# A minibinder on an HNH nuclease domain-containing protein

The surface covered by the binder centered on a helix of the target, an HNH nuclease domain-containing protein, and spread onto neighboring strands and loops. It combined exposed aromatic rings with acidic, basic and small polar side chains. All structures and all gains or losses in binding described here were computed, and none was checked by measurement.

Target sequence: MEIWRVVTSNNNYLVSNLGKIRHKKKKKALVPVYDKDGYQTVKLYRNGKYKTVKVHRIVAFEFCKGYDETKEVDHINRIRNDNRAVNLQWLTHAQNNARKAEHGK

Starting binder, 68 residues: EDEDNPKSDAGLARMLRLKADRAKAAGEPTDRSTLRHQMAWLMRMAGLDPKKNSGRRDRLVDALLASQ

Here is the predicted structure of the unmutated complex.
């Protein structure tokens, strides 16, 4: 079931647990742009300026427990555009590096 | 002063309160350590360095805890 929460840092936008972001006054979700590493990004408007944000970080902050300033978001199935909250977790740098070594050798 | 200004104490407090209210409704932690980390996120998203604003972070977190 899709759940929507206000993006805490920018209350003009909502984010879903399925990885969609939309403006609160619009019905359609923003169309993400991929960065060079394959991560989805969107531009959020606030105070006359656009700020590019990574979708997985917004989803993880609003839906995943365990945020810590020192942690990174990990895609559990290793698919970088699969930003469903159930596929995201906050890991330390060491944990993330260990997962990379386990998979990519 | 201005709750719509994400760099102001009022704006930061409003954003932290929203996050904390949502966490309480979901049965998630709202202890001091959790709120301090969440305030750091909110400060960074507003363009503030949490390390240079640590006194403000702690003051705002403690004010929220006291209001609960």
């Amino acid at each position: 079931m899709e759940i929507w929460r206000v993006v805490t840092s920018n209350n003009n936008y909502l984010v879903s647990n399925l990885g969609k972001i939309r403006h609160k006054k619009k019905k359609k979700a923003l169309v993400p742009v991929y960065d060079k590493d394959g991560y989805q990004t969107v531009k959020l408007y606030r105070n006359g300026k656009y700020k590019t944000v990574k979708v997985h970080r917004i989803v993880a902050f609003e839906f995943c427990k365990g945020y810590d300033e020192t942690k990174e978001v990990d895609h559990i199935n290793r698919i970088r555009n699969d930003n469903r909250a159930v596929n995201l977790q906050w890991l330390t740098h060491a944990q993330n590096n260990a997962r990379k070594a386990e998979h990519g050798k | 002063e201005d709750e719509d200004n994400p760099k102001s104490d009022a704006g930061l407090a409003r954003m932290l309160r929203l996050k904390a209210d949502r966490a309480k409704a979901a049965g998630e932690p709202t202890d001091r350590s959790t709120l301090r980390h969440q305030m750091a996120w909110l400060m960074r998203m507003a363009g503030l360095d949490p390390k240079k604003n640590s006194g403000r972070r702690d003051r705002l977190v403690d004010a929220l805890l006291a209001s609960q």

The binder's first two helices lay around target F61. Helix 1 also reached target V6, T8 and E62, while helix 2 stretched from target S9 to the loop carrying Y67, D68 and E69. Each trial made substitutions in the incumbent, the best design up to that point, and was compared with it.

## The acidic loop and the edges of the site

In trial 1, with H37Y, the binder was predicted to bind much less tightly. Binder H37 had rested against target Y67, D68 and E69, hydrogen bonding to D68 and the E69 backbone. The variant had no reliable pose and was dropped. Tyrosine is longer than histidine and lacks its ring nitrogens, so it probably could not reproduce those bonds.

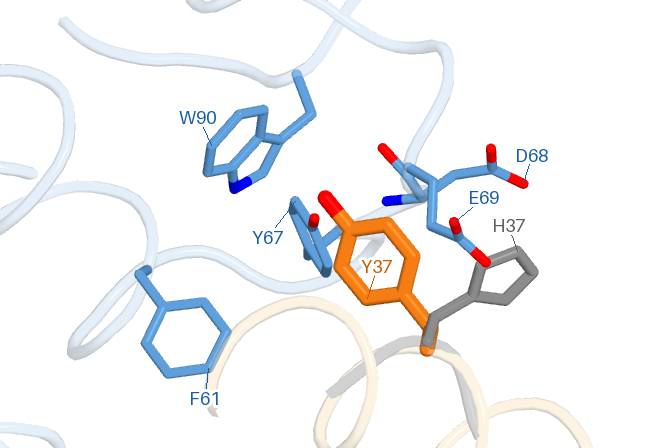
H37Y laid onto the incumbent's pose near target Y67, D68 and E69, with the old side chain gray, the new one orange and target residues blue. Throughout, dashed lines are the polar contacts of just the one model drawn; the text counts only contacts that most of the models share.

In the case of E28K+A40R, trial 2, the expected affinity fell sharply. Binder E28 had lain against target K65, and binder A40 against target E69. Lysine would put like charges together, and arginine might crowd the space alanine occupied. With no dependable model of the complex, neither substitution could be singled out, and the pair was discarded.

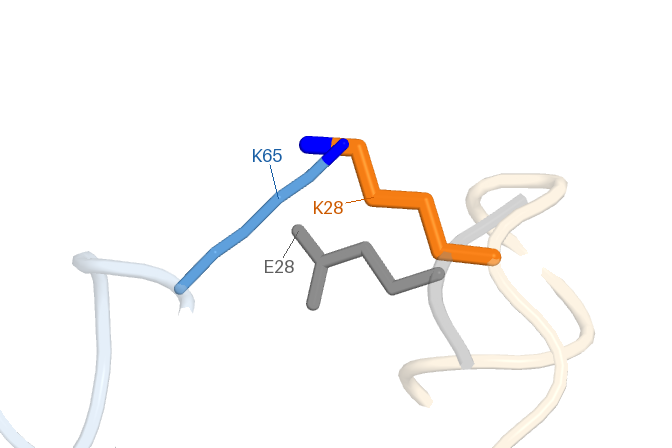
E28K laid onto the incumbent's pose beside target K65.

Trial 3 tested R14K+Q38R, and the predicted consequence was a large loss of binding. Binder R14 had sat near the like charge of target R46, which lysine would not remedy. Binder Q38 had touched target F61, where arginine would add a charge beside a nonpolar ring. The variant could not be placed with confidence, so the cause stayed uncertain and the incumbent stood.

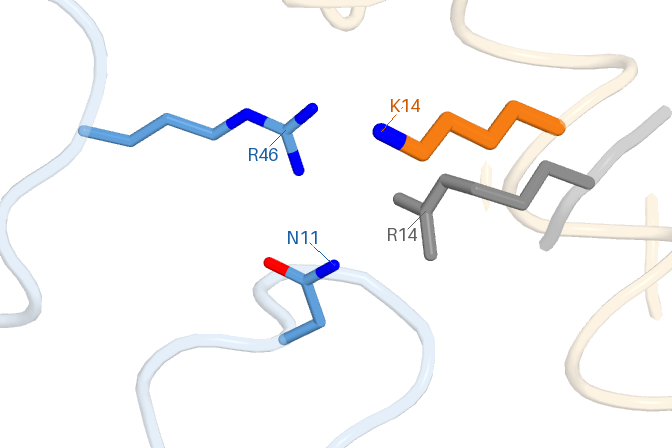
R14K with target N11 and R46.

Trial 4, variant R57F, gave a steep drop in predicted affinity. The binder's R57, on helix 3, had formed a salt bridge with target E69. Phenylalanine cannot pair with a carboxylate, which plausibly explains why no convincing pose emerged. Arginine was kept.

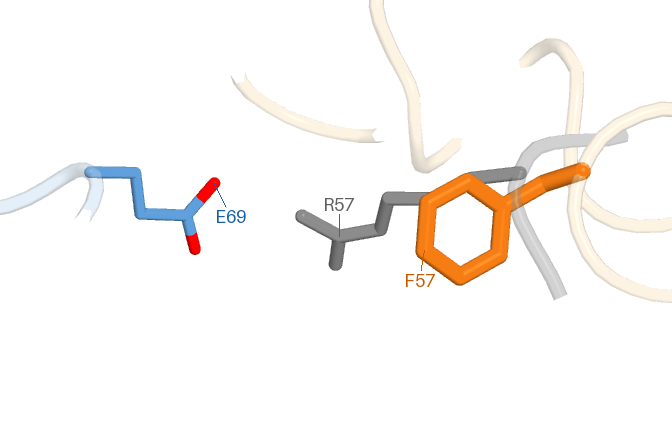
Binder R57F with target E69.

Introduced into the incumbent in trial 5, K52A produced a gain in predicted binding. Neither lysine nor alanine at this helix 3 position made a lasting contact with the target. Elsewhere, binder P6 came to rest on target N47. Alanine favors helices and may have steadied the fold, but the contacts did not really explain the gain. K52A was carried forward.

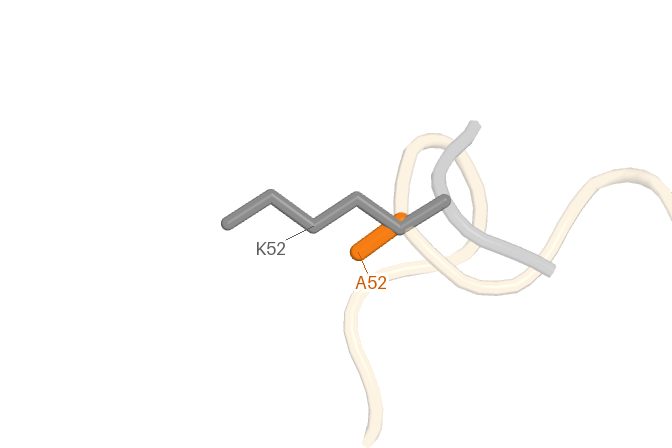
K52A, with no target residue close enough to be drawn.

## Helix 2 along the target

When the binder was edited by H37Y+A40S in trial 6, it was predicted to bind far more weakly. In this incumbent, binder H37 hydrogen bonded to target D68 and to both the side chain and backbone of E69, which binder A40 also touched. No trustworthy pose was found, and the pair was dropped. H37Y had already fared as badly alone, so the trial said little about serine.

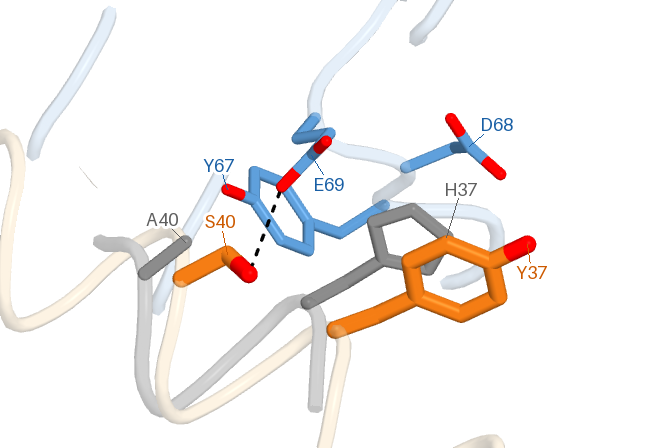
H37Y+A40S with target Y67, D68 and E69.

With H37S+W41G, trial 7, the modelled binding was much looser. Besides shortening the side chain that bonded to the acidic loop, this removed binder W41, which had lain across target R57, F61 and Y67. Glycine offers no such surface and also destabilizes helices. Either substitution could have cost the variant a settled pose, and neither was kept.

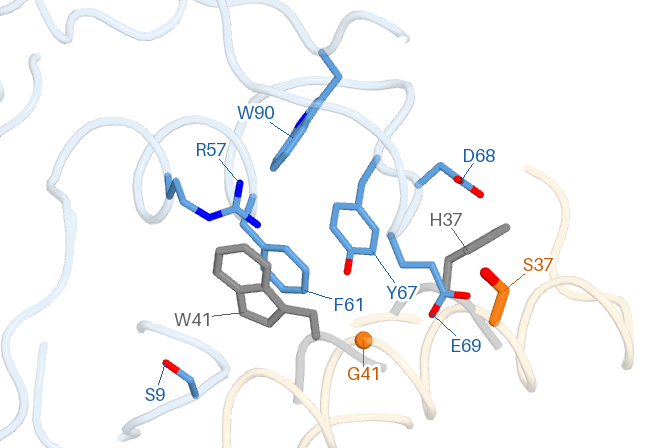
H37S+W41G with target R57, F61, Y67, D68 and E69.

For D4E+M45I in trial 8, the expected affinity decreased greatly. Binder D4 had only grazed target N47, whereas binder M45 had fitted against target S9, K51 and V53. Branched isoleucine may lack the reach of flexible methionine, although the substitutions were not tested apart. The complex could not be modelled reliably, and the incumbent remained.

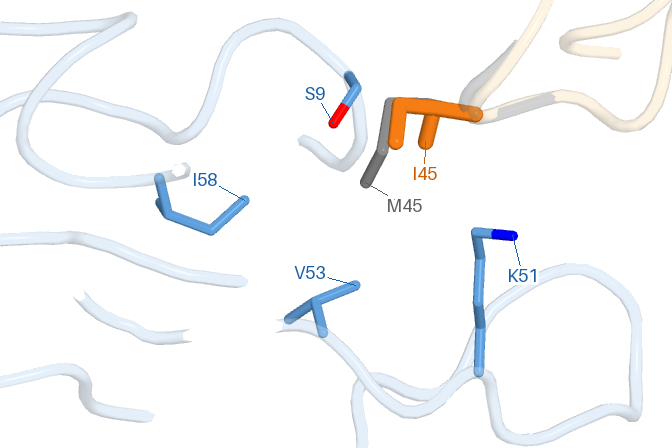
M45I laid onto the incumbent's pose among target S9, K51, V53 and I58.

## Polar contacts from helices 1 and 2

Trial 9 made K19I, and the computed result was a large loss of binding. Binder K19 had done double duty, lying against target F61 and hydrogen bonding to its backbone. Isoleucine keeps the hydrocarbon character but has no donor on its side chain, a likely reason the pose became uncertain. Lysine stayed.

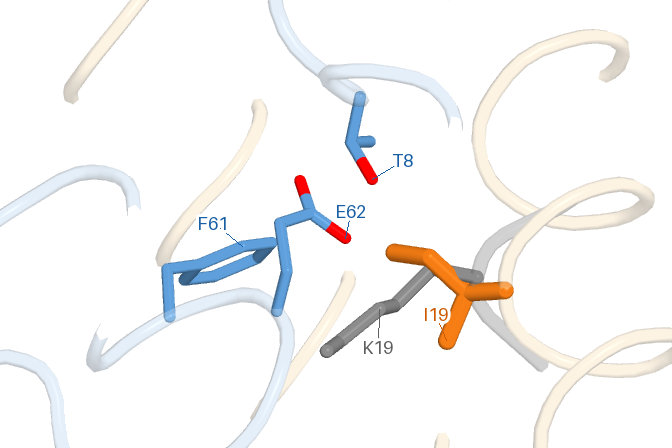
K19I with target T8, F61 and E62.

Trial 10, variant R22I+Q38E, brought a heavy loss in predicted affinity. Binder R22 had leaned on target R5, hydrogen bonded to the V6 backbone and formed a salt bridge with E62. Isoleucine could make neither polar contact, while glutamate at binder position 38 would place a charge against target F61. Without a credible pose, the blame could not be divided, and both were discarded.

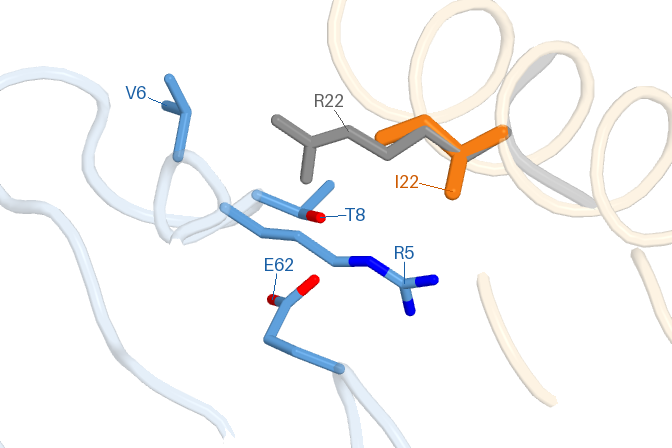
R22I laid onto the incumbent's pose near target R5, V6, T8 and E62.

Introduced in trial 11, R44M produced a large loss in predicted binding. Binder R44 formed a salt bridge with target E69 in the incumbent, and methionine is long but uncharged. As with R57F, removing a partner of E69 left no well-defined complex, suggesting that this glutamate needed positive charge around it. The substitution was dropped.

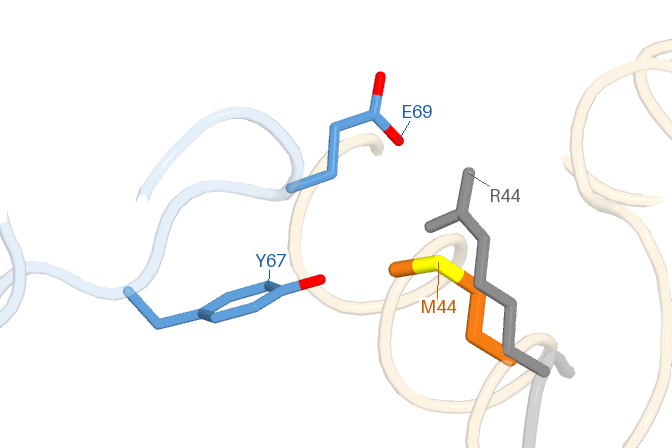
R44M with target Y67 and E69.

Edited by R22P in trial 12, the binder was expected to bind far more weakly. Proline could not replace the bonds from arginine to target V6 and E62, and it lacks the backbone NH that a helix needs. It may therefore have distorted helix 1 as well. The variant had no secure placement and was set aside.

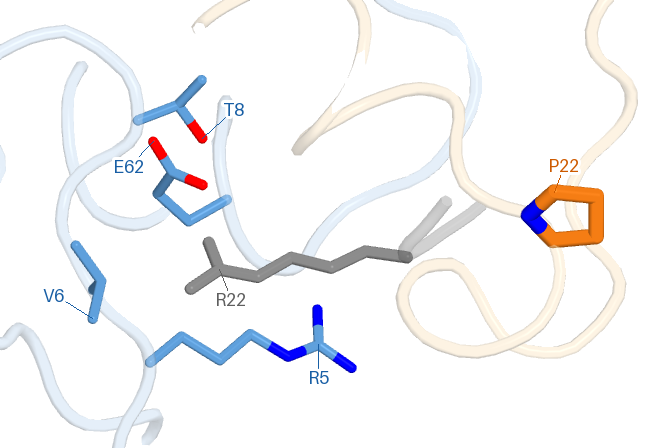
R22P laid onto the incumbent's pose near target R5, V6, T8 and E62.

With R22H, trial 13, the binder was predicted to bind much more tightly. Histidine gave up the bonds to target V6 and E62, but lay against target R5 and hydrogen bonded to it. Binder K19 took over the salt bridge with E62 and settled on T8, and binder L18 reached target V6, while binder P6 left target N47.

The bonds made by R22 had thus been dispensable. A compact, mostly neutral ring probably suited the positive target R5 better than another arginine did, while offering a hydrogen bond that isoleucine and proline could not. R22H joined K52A in the incumbent.

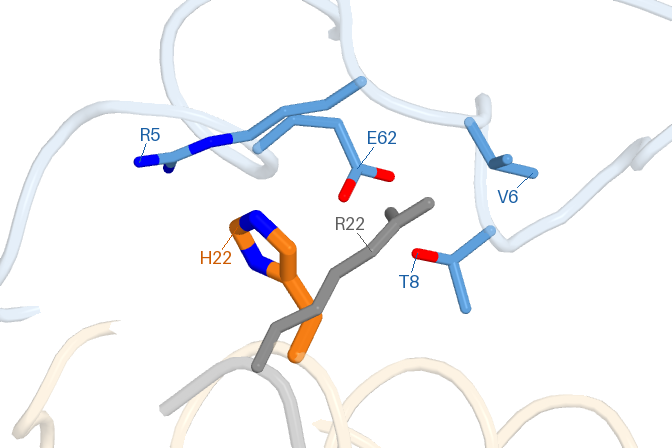
R22H with target R5, V6, T8 and E62.

## Around target T8 and F61, and the binder's loops

In the case of L18M+M45F, trial 14, the expected affinity fell sharply. Binder M18 kept leucine's contacts with target V6 and T8 and added N11. Binder F45 still touched target S9 but exchanged K51 and V53 for R57, I58 and F61, and binder R44 gained a hydrogen bond to the target E69 backbone. The rigid ring may have fitted poorly, but these contacts did not explain so large a loss or assign it to either substitution. The pair was dropped.

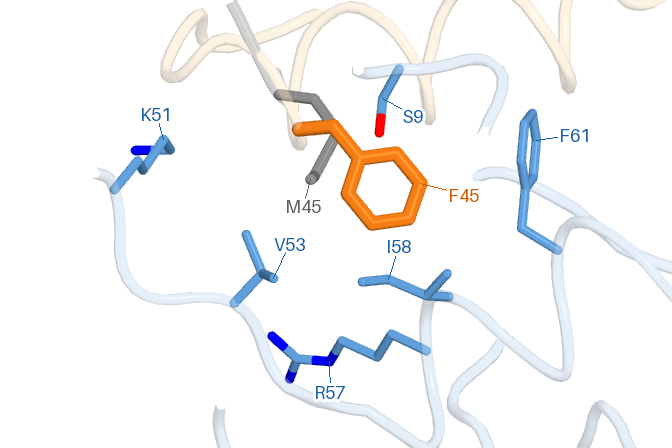
M45F with target S9, K51, V53, R57, I58 and F61.

Trial 15 combined N5D+E28P, and the predicted consequence was weaker binding. Binder N5 had brushed target R46 and N47, and aspartate brushed only N47. Proline lost the contact that binder E28 had made with target K65, and binder K19 slipped off target T8. Losing an acid beside K65 was a plausible cause, consistent with trial 2, though never isolated. The incumbent stood.

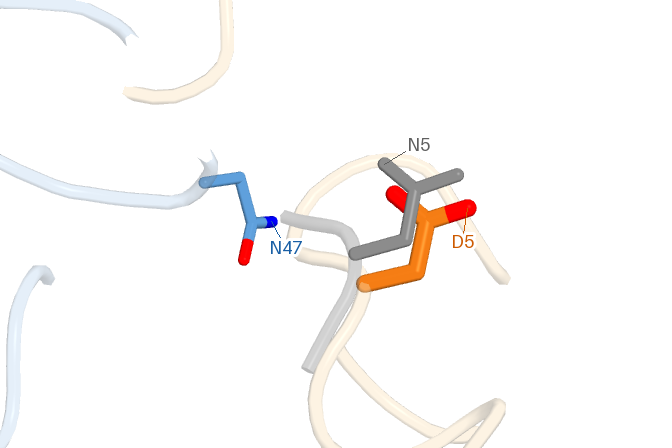
N5D with target N47.

Trial 16, variant Q38W+L42F, gave a gain in predicted affinity. Binder W38 lay on target F61 as glutamine had, and binder F42 kept leucine's contacts with target T8 and S9 while extending to F61. The larger rings probably covered this hydrophobic patch more fully, though their separate contributions were unknown. Elsewhere, binder P6 returned to target N47 and binder R44 hydrogen bonded to the E69 backbone. Binder R14 no longer sat close to the like charge of target R46, and binder L18 left target V6. Both substitutions were kept.

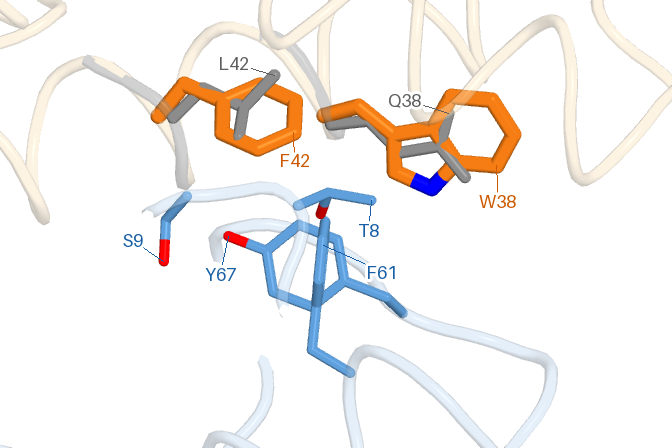
Q38W+L42F with target T8, S9, F61 and Y67.

## What the target wants from a binder

The best design carried R22H+Q38W+L42F+K52A. It had a confidently modelled interface and was predicted to bind far better than the starting binder.

Final sequence: EDEDNPKSDAGLARMLRLKADHAKAAGEPTDRSTLRHWMAWFMRMAGLDPKANSGRRDRLVDALLASQ

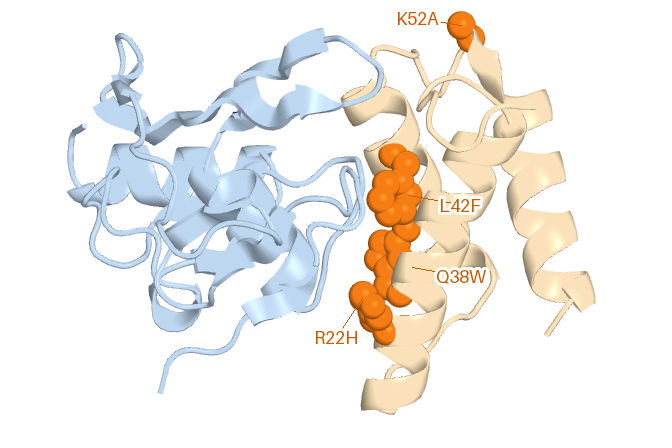
The whole final complex, with the target pale blue, the binder pale orange and side chains that differ from the start as orange spheres.

The predictions favored aromatic cover for target F61, supplied by binder W38, W41 and F42. At the acidic loop they favored histidine at binder position 37 and arginines at 44 and 57 facing target E69. On helix 1 they favored K19, which bonded to the target F61 backbone and E62, and a compact polar ring at 22. That histidine first bonded to target R5, though in the final model it rested on V6. Alanine was preferred to lysine at binder position 52, away from the interface, for unclear reasons.

Support for binder E28, A40, M45 and the individual aromatics was less direct, since they were changed only in pairs. So was the case against a charge at position 38. The clearest things to avoid, by these predictions, were tyrosine at 37, proline at 22, and nonpolar replacements for the binder's K19, R44 or R57.